A tryptophan on a surface loop marks the binding site studied on the target, a bacterial ADP-ribosylation/crystallin J1 protein. The site also takes in neighbouring loops, several acidic side chains and a helix bearing another tryptophan. A 74-residue helical minibinder was varied against this surface, and each variant was built on and compared with the best design so far, called the baseline. All structures and binding effects were computed rather than measured, and may be mistaken.

Target sequence: MRLYRPIGYRELELIANSQFLAFPPRLPSQPIFYPVLNLDYAIQIAKDWNTTDPNSGYAGFVTQFDVDDTYVFQFEVQIVGSSQVHKELWIPAEDLVEFNQHILGEIKIVAAYYGDGFVGKTDTNTNLPIAIDRSIESIESGM

Starting binder sequence: MELSEEEKEERFQRYYLALIERLFMYLVLEGKAPRDSELFKKLLEWLSKRAEKYRGKLPAKEVMKDVEEFLKSQ

Structure prediction before any mutation:
Amino acid sequence: MRLYRPIGYRELELIANSQFLAFPPRLPSQPIFYPVLNLDYAIQIAKDWNTTDPNSGYAGFVTQFDVDDTYVFQFEVQIVGSSQVHKELWIPAEDLVEFNQHILGEIKIVAAYYGDGFVGKTDTNTNLPIAIDRSIESIESGM
Amino acid sequence: MELSEEEKEERFQRYYLALIERLFMYLVLEGKAPRDSELFKKLLEWLSKRAEKYRGKLPAKEVMKDVEEFLKSQ
């Protein structure tokens, strides 16, 4: 199953530190991990929510990854708004370690958005923050 | 290992709060609610008093109906 997740700057750093193999553990106040099924839904959150969110560092990034179908089918698809475009999974934080083990290949960054509050420099070739680019030479930005 | 009844209750309250935050974010993104921290605090207080009816499972559509009812009352 192909899934997406909108993330902030700190989560991007932690994913990069894992060599793009794993999502970081949830904070105690964040008991649910929310991958989404629709690319446009992930873009909506990254572009319109994360870019104005101080907890996200005023930046939003869209991750794309594949998960083993036989594992992921245990989680019910949740429809938060329109039935065709706002689908997500609700993964308990306790299950995230196992969830990461079922990711197939690498987590890819497929879009990046920056709000007025974002501090830092970006690479014009990758559209990723410079600090992250130095860690990952093989990332291709592309939408 | 099975969770104690206290651990199950704490887990339920944490998930209920997370669900409310998620649904409020969605409504703000769709232009159906303002991004207003005082409104969100009132929503949390209102829904926390109603959590008993959802003990066990919290389907997003049913909780969304309660959130929409609250917004109409504001």

Residues below belong to the binder unless attributed to the target.

## Variant 1: Y26M+L29P+E30R

The predicted effect of Y26M+L29P+E30R on binding, judged against the starting design, was a large reduction. In the starting binder's first helix, Tyr26 lay against target Val80, Gly81 and His86, Leu29 nestled among target Gln44, Ile45, Asp48 and Trp49, and Glu30 hydrogen-bonded to target Gln44. The variant could not be placed reliably on the target. Proline may have disrupted the helix, but no single replacement could be blamed, and none was kept.

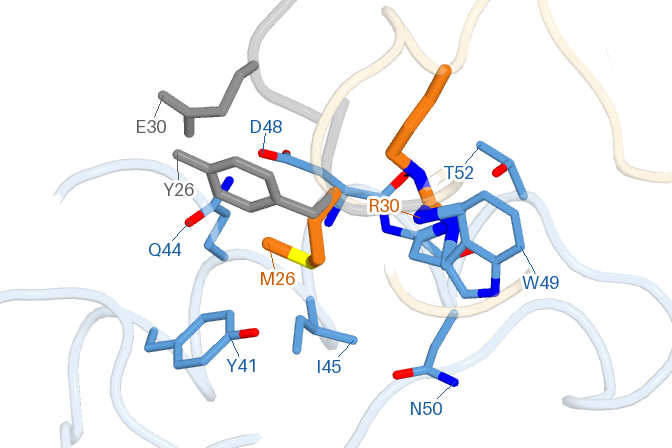
Y26M and E30R near target Gln44, Ile45 and Trp49, with old side chains in gray, new ones in orange and target residues in blue. Only one of the repeated predictions is pictured each time, with dashes for its possible hydrogen bonds; the discussion ignores those that don't recur across predictions.

## Variant 2: Y15R

The modelled complex suggested that Y15R tightened binding relative to the baseline. Tyr15, in the first helix, had contacted target Pro31, Ile32 and Pro92 and hydrogen-bonded to target Glu94. Arginine formed a salt bridge with that glutamate instead. The charge pairing apparently outweighed the loss of the ring's packing and of the contact between Ala18 and target Ile32. Y15R was carried forward.

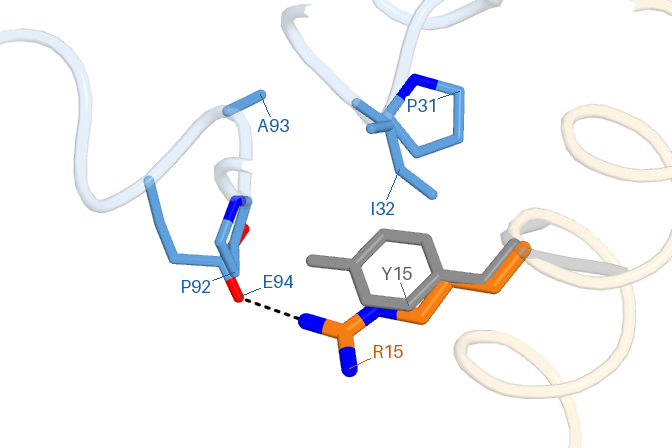
Y15R with target Pro31, Ile32, Pro92 and Glu94.

## Variant 3: L29M

For L29M, the prediction was worse binding than the baseline. Methionine still reached Gln44, Ile45 and Trp49 on the target helix but lost leucine's contact with target Asp48. Branched leucine probably fitted this surface better than a flexible, unbranched chain, and it was retained.

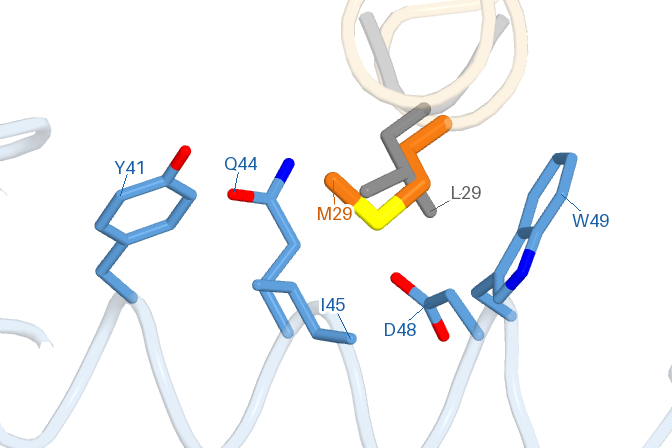
L29M with target Gln44, Ile45, Asp48 and Trp49.

## Variant 4: A60Y

The A60Y variant was predicted to be a better binder than the baseline. Ala60, in the third helix, had touched only target Trp90, whereas tyrosine also reached target Val80. Elsewhere, Arg15 gained contact with target Pro92. The larger ring plausibly covered more nonpolar loop surface, and A60Y joined Y15R in the baseline.

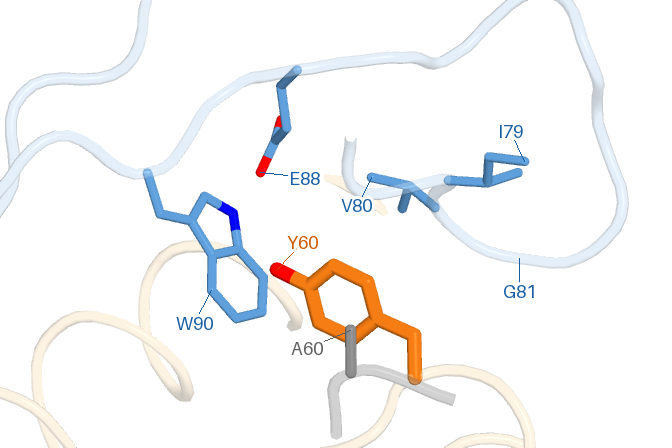
A60Y with target Ile79, Val80 and Trp90.

## Variant 5: L19A+L47M+Y60A

Carrying L19A+L47M+Y60A, the binder was greatly improved in predicted binding over the baseline. In the first helix, Ala19 gave up leucine's contact with target Ile32 but still touched target Trp90. Position 47, in the second helix, made no consistent target contact before or after. The restored Ala60 lost target Val80, kept target Trp90, and now met target Gln78 through packing and a backbone hydrogen bond.

Unchanged residues also engaged: Leu23 reached target Val80 and Trp90, and Leu58 reached the same tryptophan. Smaller side chains may have let the binder settle closer, although the replacements were not tested separately. This variant became the baseline, differing from the start by Y15R+L19A+L47M.

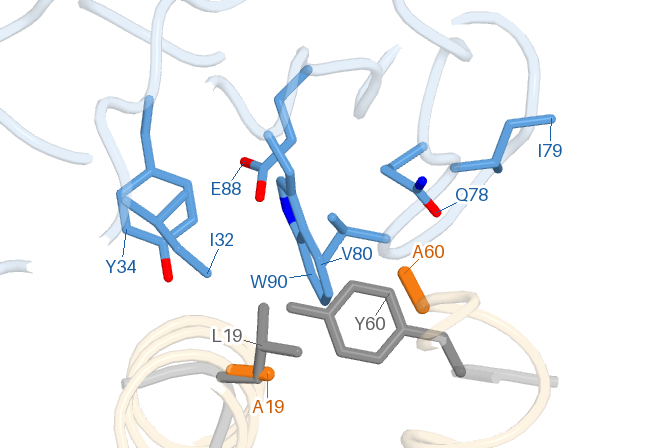
Y60A and L19A with target Ile32, Gln78, Val80 and Trp90.

## Variant 6: A19F

The computed effect of A19F, judged against the baseline, was a large reduction in binding. Phenylalanine touched target Trp90 as alanine had, but Leu23 and Leu58 lost that tryptophan, and Leu23 also lost target Val80. A new hydrogen bond from Arg35 to the backbone of target Trp49 did not compensate. The bulky ring probably held its neighbours off the surface, and Ala19 was retained.

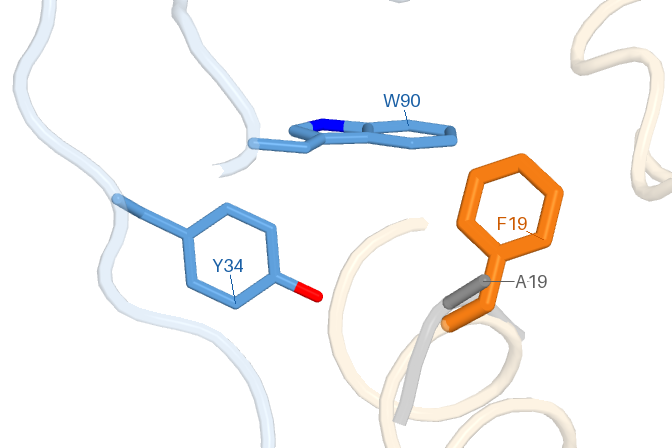
A19F with target Tyr34 and Trp90.

## Variant 7: R22V

The modelled complex suggested that R22V loosened binding greatly relative to the baseline. Arg22, in the first helix, had rested against target Tyr34 and Glu88 and formed a salt bridge with the latter. Valine contacted target Tyr34 and Trp90 but not the glutamate. Other contacts shifted in both directions, including the separation of Leu23 from target Trp90. The missing charge pair was the likeliest cause, and the replacement was dropped.

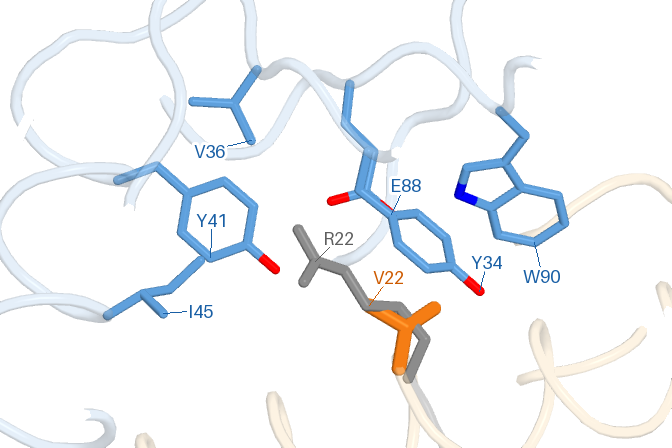
R22V with target Tyr34, Glu88 and Trp90.

## Variant 8: R22Q

For R22Q, the expected result was worse binding than the baseline. Glutamine preserved the packing with target Tyr34 and Glu88, but the salt bridge became a hydrogen bond. The penalty was smaller than with valine, suggesting that a neutral polar partner for the glutamate recovered part of arginine's contribution. Arg22 was kept.

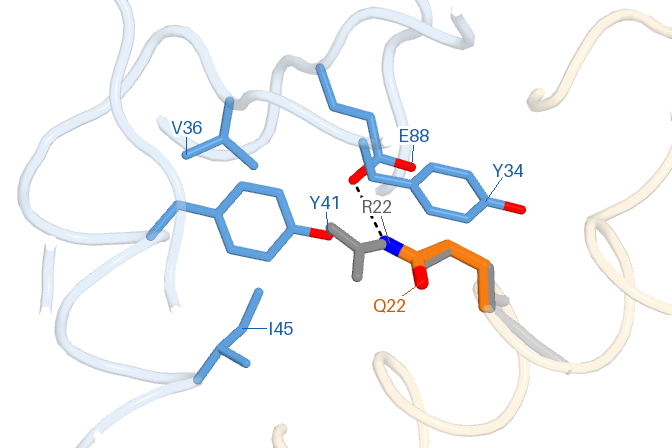
R22Q with target Tyr34, Val36 and Glu88.

## Variant 9: L29F

The L29F variant was predicted to be a far worse binder than the baseline. Phenylalanine retained only target Trp49, losing target Gln44, Ile45 and Asp48. The disturbance spread: Met25 lost target Ile45, Val28 lost target Trp49, and Arg35 lost its hydrogen bond to target Thr52. The rigid ring seemed too large for the space against the target helix, and the baseline stood.

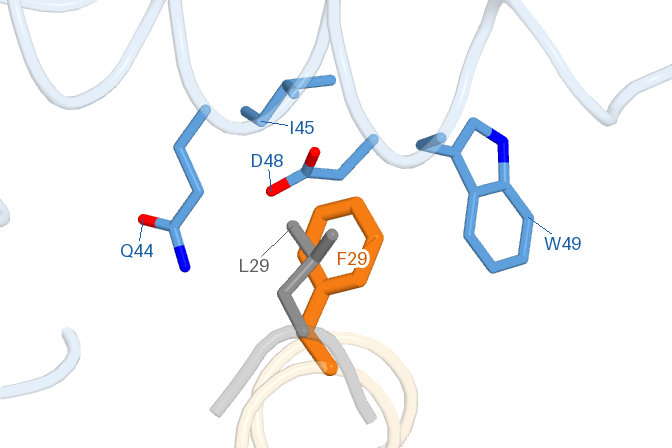
L29F with target Gln44, Ile45, Asp48 and Trp49.

## Variant 10: P59Y

With P59Y, the binder was comparable to the baseline in predicted binding. Pro59, in the loop before the third helix, had only grazed target Gln78, while tyrosine lay against target Glu76. This exchange at the edge of the site brought no evident benefit and was not carried forward.

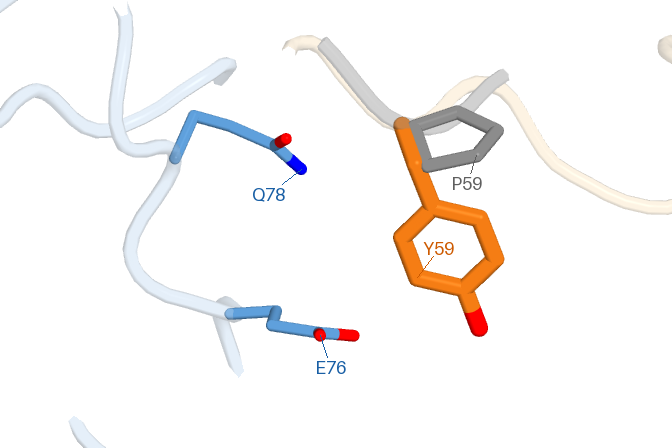
P59Y with target Glu76 and Gln78.

## Variant 11: R15I+A19Q+R22H

Carrying R15I+A19Q+R22H, the binder was severely impaired in modelled binding relative to the baseline. Ile15 touched target Pro31 and Ile32 but lacked arginine's contact with target Pro92 and its salt bridge to target Glu94. Gln19 stayed against target Trp90, which Leu58 no longer reached. His22 kept the packing with target Tyr34 and Glu88, with a hydrogen bond in place of the salt bridge. Lost charge pairs and added bulk at position 19 could each have contributed, and the set was discarded.

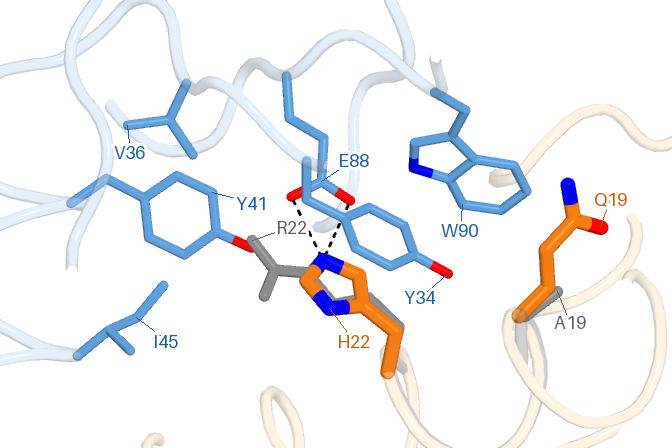
R22H and A19Q with target Tyr34, Glu88 and Trp90.

## Variant 12: R22I

The predicted effect of R22I, judged against the baseline, was a large reduction in binding. Isoleucine made nonpolar contacts with target Ile32, Tyr34 and Trp90 but could not pair with target Glu88. Ala18 gained target Ile32 while losing its backbone hydrogen bond to target Tyr34. As with valine, hydrophobic contact appeared to be a poor substitute for the salt bridge, so Arg22 remained.

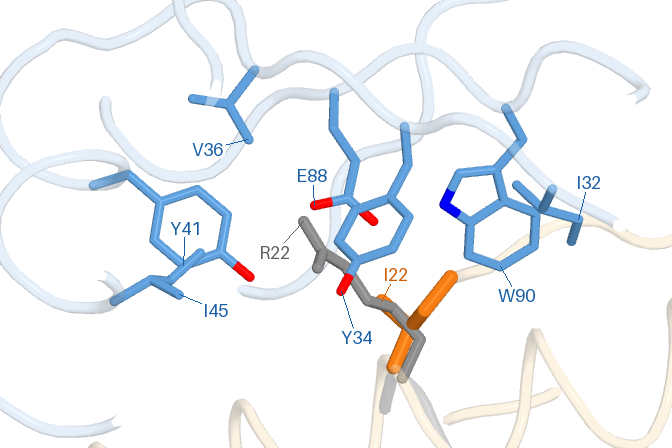
R22I with target Ile32, Tyr34, Glu88 and Trp90.

## Variant 13: L29Y

The modelled complex suggested that L29Y loosened binding greatly relative to the baseline. Of leucine's partners, tyrosine kept only target Trp49, and Met25 came away from target Ile45 and Trp49. Contacts also shifted around Arg11 and Arg15. The resemblance to L29F supported the inference that aromatic rings fitted poorly here, and Leu29 stayed.

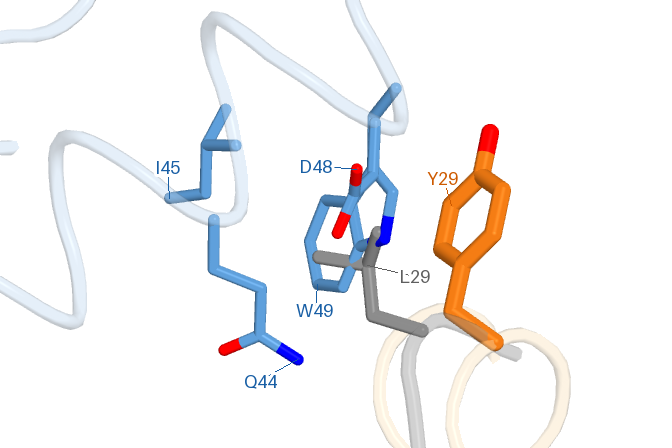
L29Y with target Gln44, Ile45, Asp48 and Trp49.

## Variant 14: R22G

For R22G, the prediction was much worse binding than the baseline. Glycine made no lasting target contact, forfeiting both the packing with target Tyr34 and the salt bridge to target Glu88. Gains earlier in the helix came alongside the loss of target Pro31 by Arg15 and of target Trp90 by Leu23. Glycine may also have destabilised the helix, and it was not adopted.

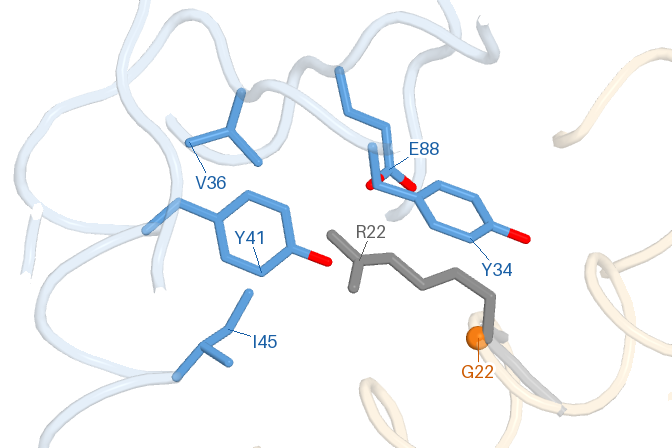
R22G with target Tyr34, Val36 and Glu88.

## Variant 15: R14K

The R14K variant was predicted to be about as good a binder as the baseline. Arg14, in the first helix, had only brushed target Pro28 and Pro31, and lysine settled against the latter. Exchanging positive side chains at a marginal position apparently mattered little, and the baseline was unchanged.

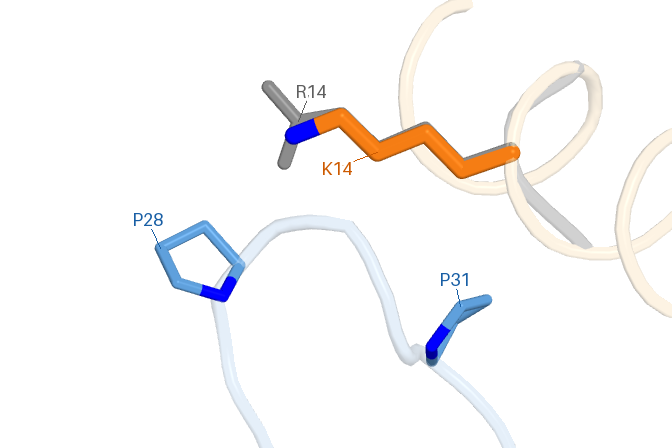
R14K with target Pro28 and Pro31.

## Variant 16: A19R

With A19R, computed binding was far weaker than for the baseline. Arginine kept target Trp90 and added target Ile32, which Arg15 also reached, while Ala60 lost its packing against target Gln78. These contacts alone did not explain so large a drop, although the result agreed with A19F in suggesting little room at this position. Ala19 was retained.

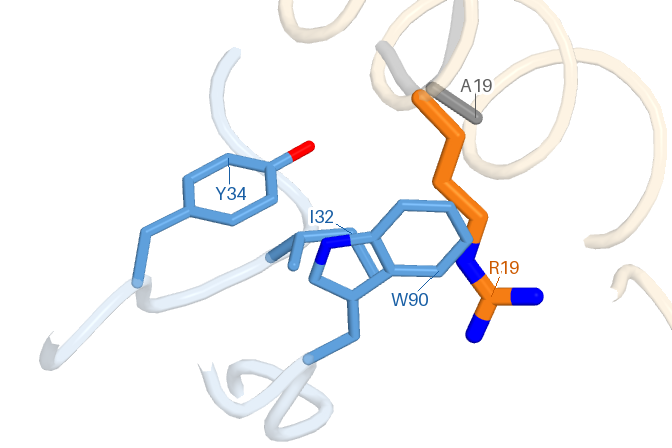
A19R with target Ile32, Tyr34 and Trp90.

## Final design and preferences of the site

The best design overall was variant 5, which carried Y15R+L19A+L47M and was predicted to bind far better than the start, with a confidently modelled interface.

Final binder sequence: MELSEEEKEERFQRRYLAAIERLFMYLVLEGKAPRDSELFKKLLEWMSKRAEKYRGKLPAKEVMKDVEEFLKSQ

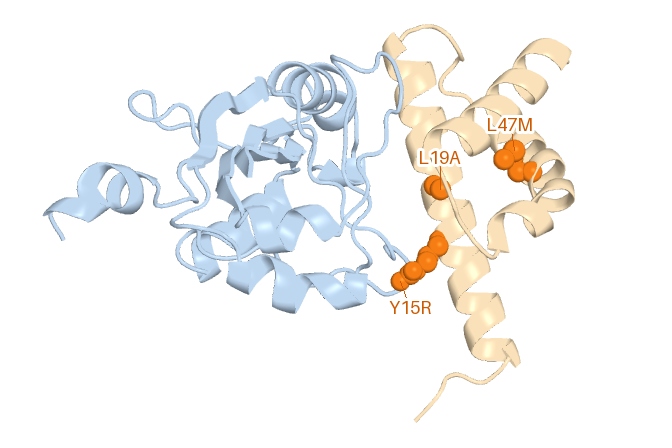
The whole final complex, with the target in pale blue, the binder in pale orange and the side chains that differ from the start as orange spheres.

The predictions favoured an interface carried by the first helix, with positive side chains facing the target's glutamates: Arg22 at target Glu88, and Arg15, alongside Arg11, at target Glu94. Against the target helix they favoured leucine at position 29, flanked by nonpolar Met25 and Val28 around target Trp49. Beside target Trp90 they favoured a small alanine at position 19, which probably left room for Leu23, Leu58 and Ala60 to surround the ring. Tyrosine at position 60 helped in the Leu19 background but was absent from the best design. Tyr26, Glu30 and Arg35 hydrogen-bonded to target His86, Gln44 and Thr52, respectively, although their individual importance, like that of Met47, was not isolated.

The predictions disfavoured uncharged residues at position 22, especially nonpolar ones and glycine, as well as bulky residues at position 19. At position 29, aromatic rings were heavily penalised and methionine less so, while proline remained suspect on general chemical grounds. Positions 14 and 59 each tolerated the replacement tried, without predicted gain.